The target is a reactive intermediate/imine deaminase from Bacillota.

Target sequence: MSLKVLNTEKAPGAIGPYSQGIQAGNLIFTSGQLPLNPTTGELTSDIRSATKQSLENVKNILESAGSSMDKIVKTLIFLKDMNDFAEMNEVYGSYFPTNPPARSAVQVARLPKDAIIEIEAIALV

Starting minibinder sequence: SNNRQRRYEREEEQIEEKGRKNLGKVRAKYEKAMARIEALLKKGKISKKKAARLKRKAIRVYEFLAEKVRKQVRKELKQLKERFENQ

A model of the two together, with the target as the first chain:
């Protein structure tokens, strides 16, 4: 089994001791994606736009490896405020119209950059 | 009209693509610096303490240069939006 480090400028660059994504055999693991626009550096604070931005960042990492959103098997969603769950879920659902992946969603005390959401994914190649 | 909106979106993508290209150059410089620091450490030419200091400097340089690129992207996107709203 070989490891391939994934990196695309279409998602926020990994700075520090982590990879933006890793392909391990037939599986891809993304880092947790904040709702950060990689080219402007803007961090979105509206939950609907933030969910979209985080999922677009995940999508771009997967596509850089030849994968796609419909190949995701597991997501982890970290929320600053669980009261945002319903609005997050509406946007999230639009990305998985059939056979949605396994999922955990939890509320956390604090996210990097005081973000309101962070999403990571595991996908097939 | 839809033509006006398509032109706006095309110009927006051109600005973002240029930004991504420039961020890629900034990242390449950072990665080269990190690789050099690791090579010197493995050769015993610098201490672990000095390597850590140099890595922190490389991160600060990356953050500075990346922010300059991002500020330019934000400026160009704002100017594009203003032109679109004035048409």
């Amino acid at each position: 089994m070989s490891l391939k480090v994934l990196n695309t400028e279409k998602a926020p660059g990994a700075i520090g001791p982590y990879s933006q994504g890793i392909q391990a055999g037939n599986l891809i693991f993304t880092s947790g994606q904040l709702p950060l626009n990689p080219t402007t550096g803007e961090l979105t604070s509206d939950i609907r736009s933030a969910t979209k931005q985080s999922l677009e960042n995940v999508k771009n990492i997967l596509e850089s490896a030849g994968s796609s959103m419909d190949k995701i098997v597991k997501t982890l969603i970290f929320l600053k405020d669980m009261n945002d769950f319903a609005e997050m879920n509406e946007v999230y659902g639009s990305y998985f119209p059939t056979n949605p992946p396994a999922r955990s969603a939890v509320q956390v005390a604090r996210l990097p950059k005081d973000a309101i959401i962070e999403i990571e994914a595991i996908a097939l190649v | 009209s839809n033509n006006r909106q398509r032109r706006y979106e095309r110009e927006e993508e051109q600005i973002e693509e240029k930004g991504r290209k420039n961020l890629g150059k900034v990242r390449a410089k950072y990665e080269k610096a990190m690789a050099r620091i690791e090579a010197l450490l493995k050769k015993g030419k610098i201490s672990k303490k000095k390597a850590a200091r140099l890595k922190r400097k490389a991160i600060r340089v990356y953050e500075f240069l990346a922010e300059k690129v991002r500020k330019q992207v934000r400026k160009e996107l704002k100017q594009l939006k203003e032109r679109f709203e004035n048409q």

All structures and outcomes here are computed predictions, untested by experiment.

Problem: Assume G24R, R27L and R74F are introduced into the binder. Is binding predicted to drop relative to the template, meaning the best design so far?

Solution: Yes, it is predicted to drop sharply. In helix 1, Gly24 grazes the target's Glu9 and Arg27 hydrogen-bonds to the target's Ala14 backbone. In helix 2, Arg74 bonds to the target's Thr40 backbone. Leucine and phenylalanine side chains cannot donate these bonds, a plausible cause, though the variant has no reliable placement to inspect.

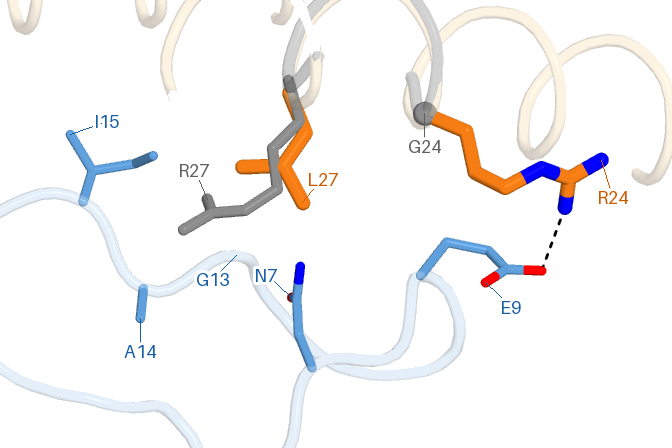
R27L and G24R near the target's Glu9 and Ala14, with old side chains gray, new ones orange and target residues blue. Only one of the repeated predictions is pictured each time, with dashes for its possible hydrogen bonds; the text follows the consensus of the predictions, so the two can differ.

Problem: How do Y30F, Y62D and R74K affect the predicted thermodynamic favourability of binding?

Solution: It goes far down in the model, which cannot place the variant convincingly. The template's Tyr30 and Tyr62 both lean on the target's Ile15. Aspartate would bring charge to this hydrophobic patch, and lysine may not reproduce Arg74's bond, but the effects cannot be separated.

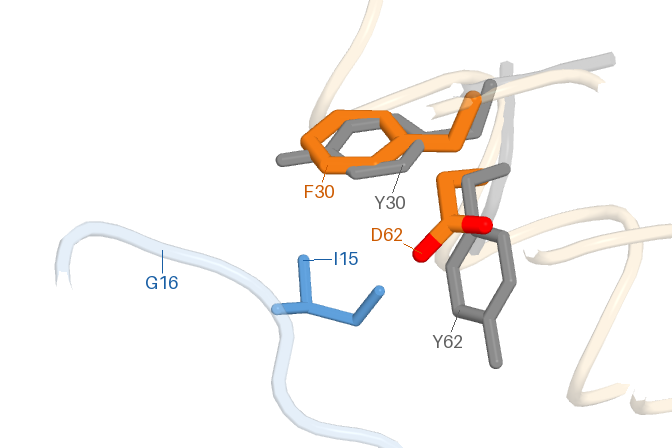
Y30F and Y62D, overlaid on the template's pose, near the target's Ile15 and Gly16.

Problem: I need a binder at least as good as the template. Is the E16K, G24N, R27Y variant expected to clear that bar?

Solution: No, it is predicted to fall far short, with no dependable pose. The binder's Glu16 and Gly24 make only glancing contacts, so suspicion falls on Arg27, whose bond to the target's Ala14 backbone a rigid tyrosine may not recreate.

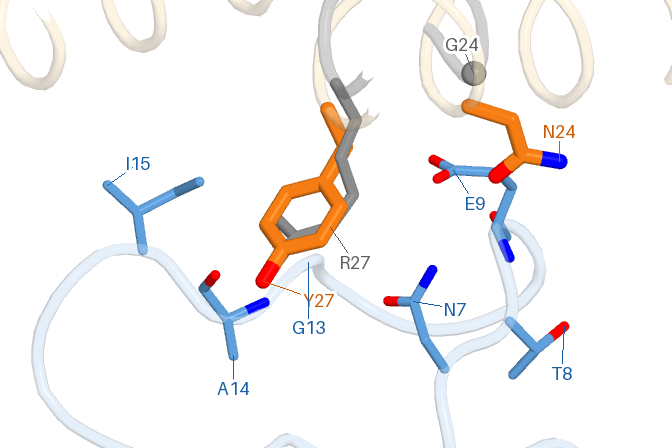
R27Y and G24N, overlaid on the template's pose, near the target's Glu9 and Ala14.

Problem: Would you kindly tell me whether the R70H variant is predicted to bind more tightly or more loosely than the template?

Solution: More tightly, by prediction, and it becomes the template. Arg70, in helix 2, bonds to the target's Pro38 backbone and lies against Thr39 and Thr40. His70 bonds instead to the backbone of Thr39 and Gly41, and extends the packing to Gly41. The binder's Glu16 gains a hydrogen bond to Thr39, while its Arg20 loses touch with that residue. The compact, polar ring seems to fit this target loop better.

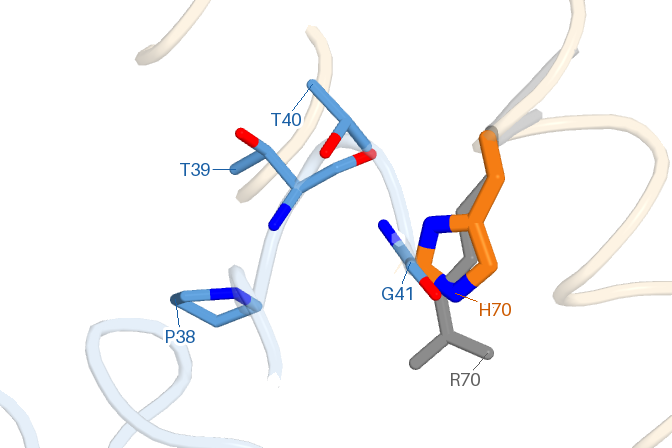
R70H beside the target's Pro38, Thr39, Thr40 and Gly41.

Problem: Assume G24E, I59M and V73L are introduced. Is binding predicted to drop?

Solution: Yes, a steep drop is predicted, and no trustworthy pose emerges. Glutamate at 24 could repel the target's Glu9. The longer replacements might also disturb the fit of the binder's Ile59 and Val73 against the target's Ile15 and Thr39, respectively.

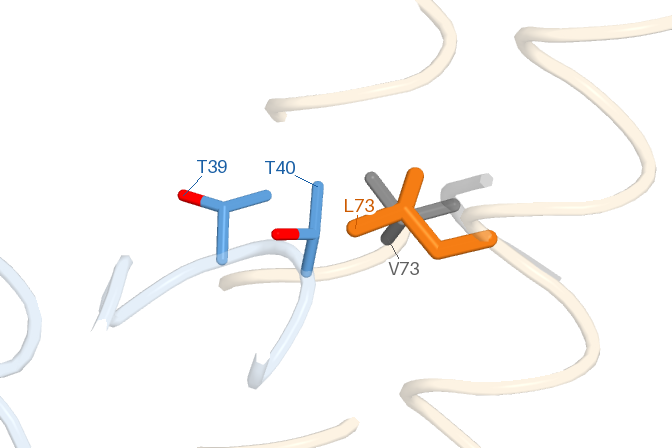
V73L near the target's Thr39 and Thr40.

Problem: What happens to the computed favourability of binding with L23I, E63F and R74Y?

Solution: It is predicted to fall greatly, leaving the pose uncertain. The template's Leu23 rests on the target's Thr39, and its Glu63 skims Ile15. Tyrosine at 74 may be unable to replace arginine's bond to the target's Thr40 or its charge beside Glu42, though any of the substitutions could be responsible.

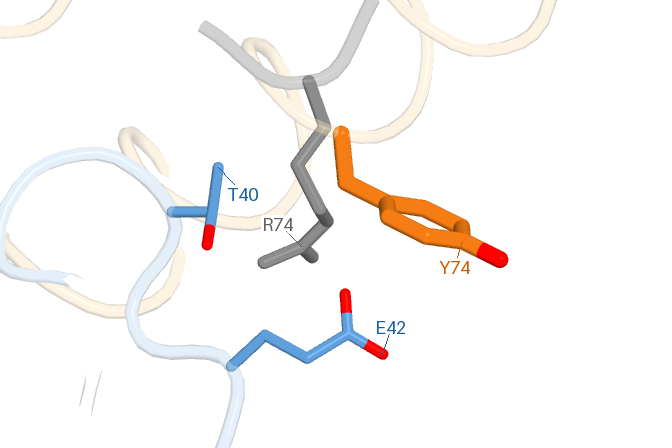
R74Y near the target's Thr40 and Glu42.

Problem: Is the R20Y, Y30L, R74T variant expected to be at least as good as the template?

Solution: No, it misses widely in the prediction and cannot be positioned reliably. The template's Arg20 lies along the target's Glu9 and Lys10, and its Tyr30 now bonds to the target's Gly16 backbone. Leucine has no hydroxyl for that bond, and threonine probably lacks Arg74's reach.

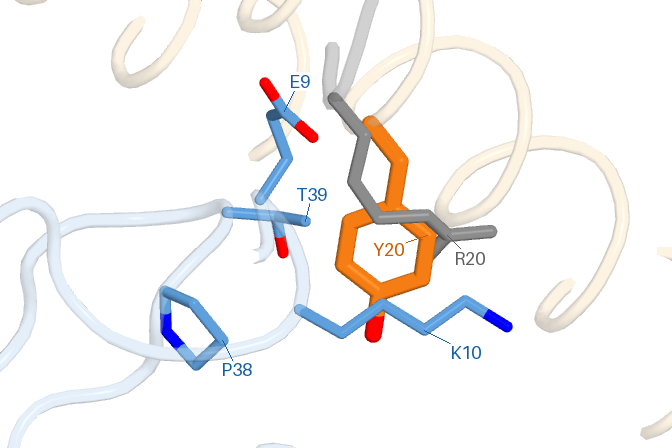
R20Y near the target's Glu9, Lys10 and Thr39.

Problem: Could you tell me whether the G19A, Y62I, V73T variant is modelled as binding more tightly or more loosely?

Solution: More tightly in the model, so all three substitutions enter the template. Gly19, in helix 1, has no steady contact, whereas Ala19 meets the target's Thr39. Ile62 and Thr73 keep their predecessors' contacts with the target's Ile15 and Thr39, and the binder's Tyr30 and Glu16 add packing on those same residues, respectively. Alanine may fill a small gap and steady the helix, but the credit cannot be divided.

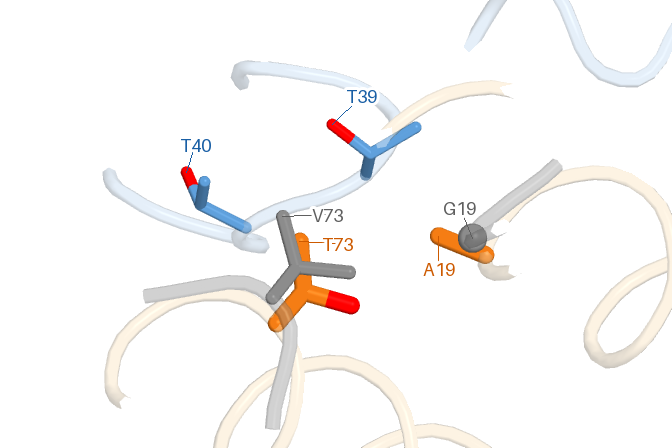
V73T and G19A near the target's Thr39 and Thr40.

Problem: Assume E16D, Y30E and E63A are introduced. Is binding predicted to drop?

Solution: Yes, the predicted drop is large. The binder's shorter Asp16 keeps the hydrogen bond to the target's Thr39 but loses the packing. Glu30 gives up tyrosine's packing on the target's Ile15 and its bond to Gly16, while the binder's Ala63 and Ile59 also lose hold of Ile15. Uncovering this hydrophobic side chain is probably costly.

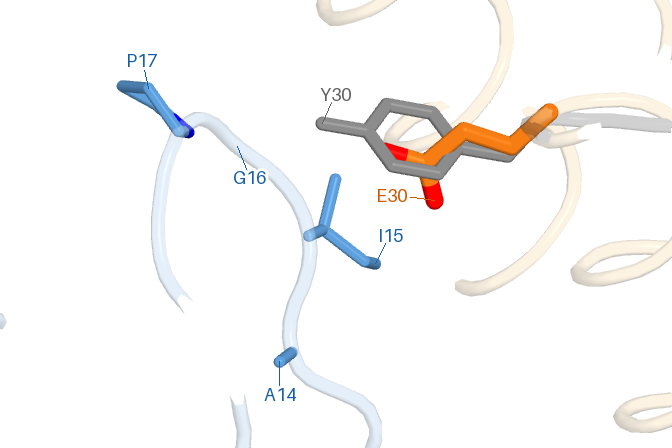
Y30E near the target's Ala14, Ile15 and Gly16.

Problem: How do R20G, Y30L and A66E affect the predicted favourability of binding?

Solution: It goes far down in the calculation. Gly20 cannot cover the target's Glu9 and Lys10, and Leu30 hardly reaches Ile15 and loses the Gly16 bond. The binder's Glu16 leaves the target's Thr39, and its Arg27 trades the Ala14 backbone for that of Thr8 and Ala11. New contacts from the binder's Glu66 to Ile15 and Glu31 to Asn7 apparently cannot compensate.

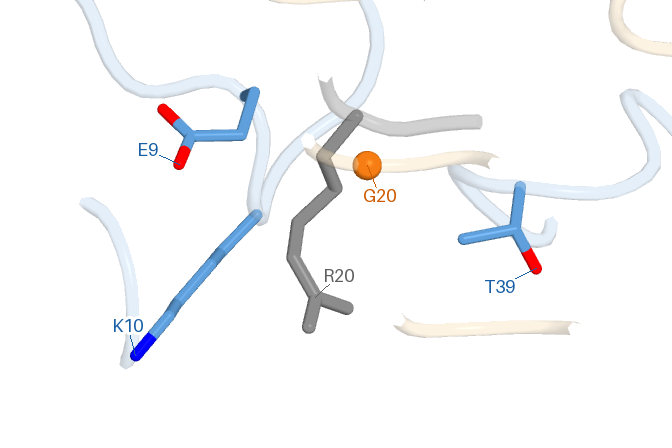
R20G near the target's Glu9, Lys10 and Thr39.

Problem: I need to equal the template or beat it. Is R4L expected to clear that bar?

Solution: Yes, it roughly matches it in the prediction, and the template stays unchanged. Neither arginine nor leucine at this early position in helix 1 makes steady contact with the target.

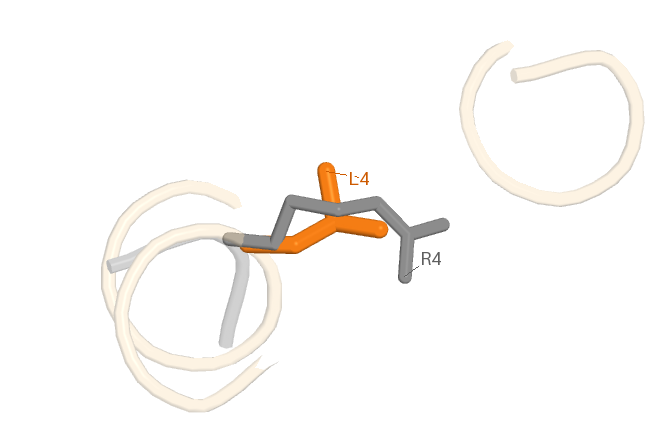
R4L, with no target residue close enough to be drawn.

Problem: Would you kindly say whether the R20N, I59Y, H70N variant is predicted to bind more tightly or more loosely?

Solution: Far more loosely by prediction, and without a credible pose. Asparagine lacks Arg20's reach along the target's Glu9 and Lys10, and His70's ring against Thr39 to Gly41. Tyrosine at 59 might also crowd the target's Ile15.

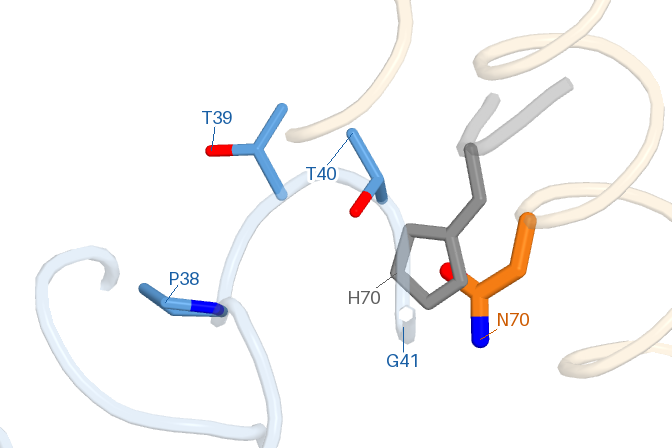
H70N near the target's Thr39, Thr40 and Gly41.

Problem: Assume L23D, R27K and Y30L are introduced. Is binding predicted to drop?

Solution: Yes, it is predicted to plunge, and the placement is unresolved. Aspartate at 23 would put negative charge near the target's Glu9. Lysine keeps Arg27's charge but perhaps not its bond to the target's Ala14, and leucine cannot make Tyr30's bond to Gly16.

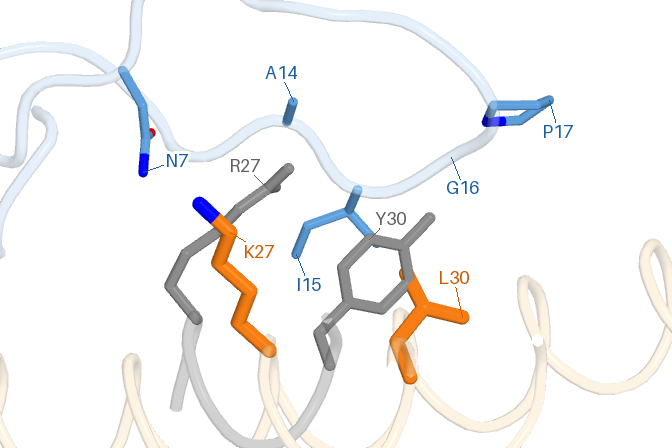
Y30L and R27K near the target's Ala14, Ile15 and Gly16.

Problem: How is the computed favourability of binding affected by G24K, F64M and A66M?

Solution: It is predicted to go up, and this variant becomes the template. Lys24 lies against the target's Glu9, which glycine only grazes, and their charges are complementary. Met66 reaches the target's Ile15 more fully than alanine, while position 64 has no steady contact either way. The binder's His70 gains a bond to the Pro38 backbone, and its Glu63 slips off Ile15. Lys24 and Met66 are plausible contributors, though neither is tried alone.

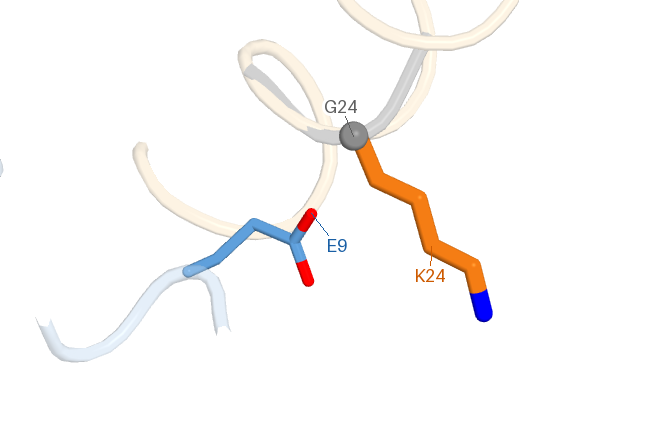
G24K beside the target's Glu9.

Problem: Is the E16S, L23M, I62F variant expected to do at least as well as the template?

Solution: No, it is predicted to fall well short. The binder's Ser16 loses glutamate's hold on the target's Thr39. Met23 spreads from Thr39 to Glu9 and Pro38, and Phe62 presses on Ile15, but the binder's Tyr30 and Met66 lose Ile15, and Tyr30 its Gly16 bond. The added bulk may displace more valuable contacts.

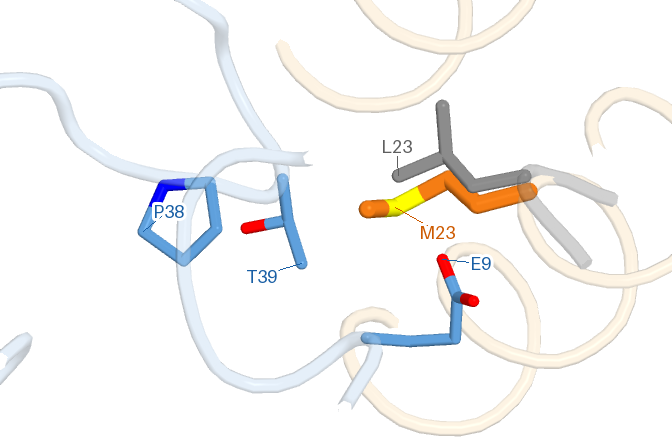
L23M near the target's Glu9, Pro38 and Thr39.

Problem: Could you tell me whether the R27I, V69T, R74S variant is modelled as binding more tightly or more loosely?

Solution: Much more loosely in the model. Ile27 and Ser74 lose the arginines' backbone bonds to the target's Ala14 and Thr40, and only brush Gly13 and Thr40, suggesting that reach matters. Position 69 stays marginal, and the binder's Leu23 loses the target's Thr39.

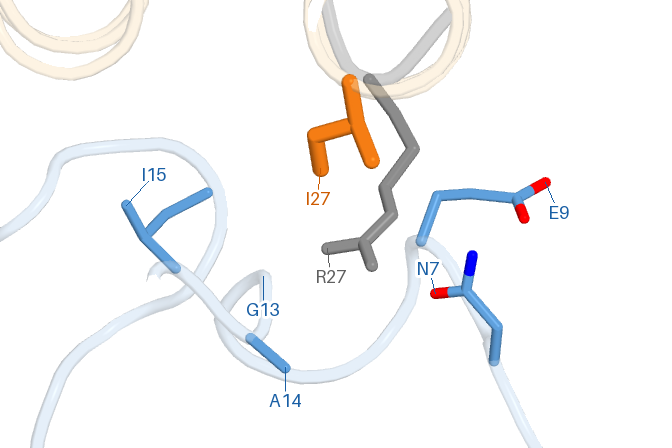
R27I near the target's Gly13, Ala14 and Ile15.

Problem: Assume A19V, R20Q and H70L are introduced. Is binding predicted to drop?

Solution: Yes, a large drop is predicted. Val19 scarcely meets the target's Thr39, Gln20 keeps Glu9 but loses Lys10, and Leu70 loses both Thr39 and the Pro38 bond. The binder's Glu16 and Leu23 also leave Thr39, so the cluster around it appears to come apart.

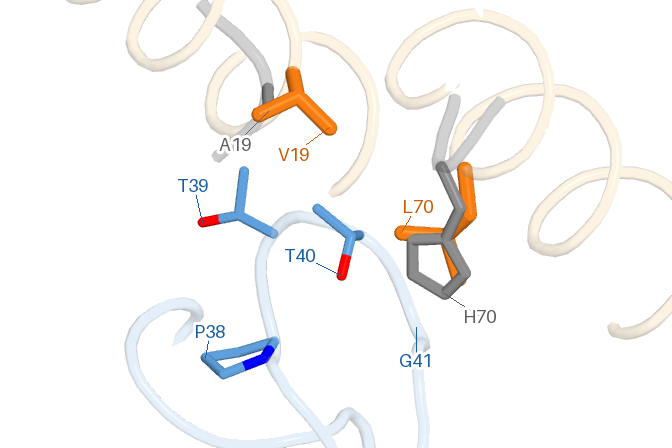
H70L and A19V near the target's Pro38, Thr39, Thr40 and Gly41.

Problem: How does A19D affect the predicted favourability of binding?

Solution: It goes far down in the model. Asp19 still touches the target's Thr39, but the binder's Glu16 loses its bond there, Leu23 loses its packing, and His70 switches from the target's Pro38 backbone to that of Thr39. A larger, charged side chain probably disturbs this close-fitting spot, perhaps also repelling the binder's Glu16.

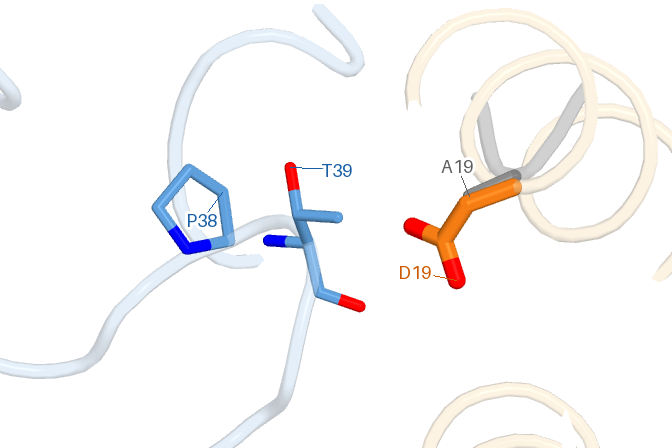
A19D near the target's Pro38 and Thr39.

The best design carries G19A, G24K, Y62I, F64M, A66M, R70H and V73T. It is predicted to bind far better than the start, with a confidently modelled interface.

Final sequence: SNNRQRRYEREEEQIEEKARKNLKKVRAKYEKAMARIEALLKKGKISKKKAARLKRKAIRVIEMLMEKVHKQTRKELKQLKERFENQ

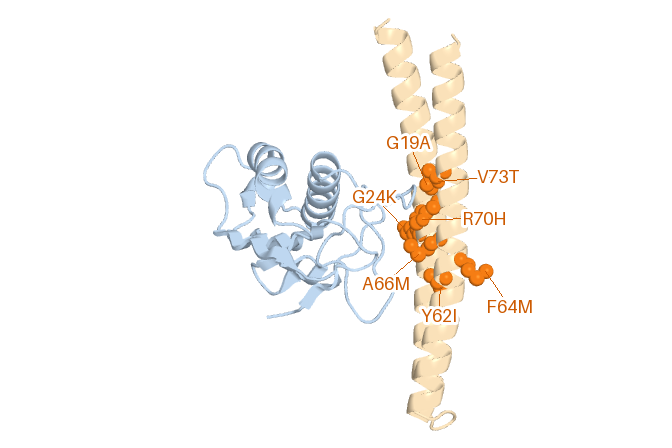
The final complex, with the target pale blue, the binder pale orange and side chains that differ from the start as orange spheres.

The predictions favor a binder that grips the target's loops. Around the target's Thr39, they favor Glu16 for hydrogen bonding, a small Ala19, and Leu23 and Thr73 for packing, with His70 and Arg74 bonding to the target's Pro38 and Thr40 backbone. At the target's Ile15, they favor hydrophobic cover from Tyr30, Ile59 and Met66, with Tyr30 and Arg27 bonding to the target's Gly16 and Ala14 backbone. Beside the target's Glu9, they favor the long, positive Arg20 and Lys24.

They disfavor aspartate at binder position 19. Every variant replacing Arg20, Leu23, Arg27, Tyr30 or Arg74 also fares far worse in the model, although always alongside other substitutions. Only R70H is favored in isolation, so the other preferences are inferences from combinations.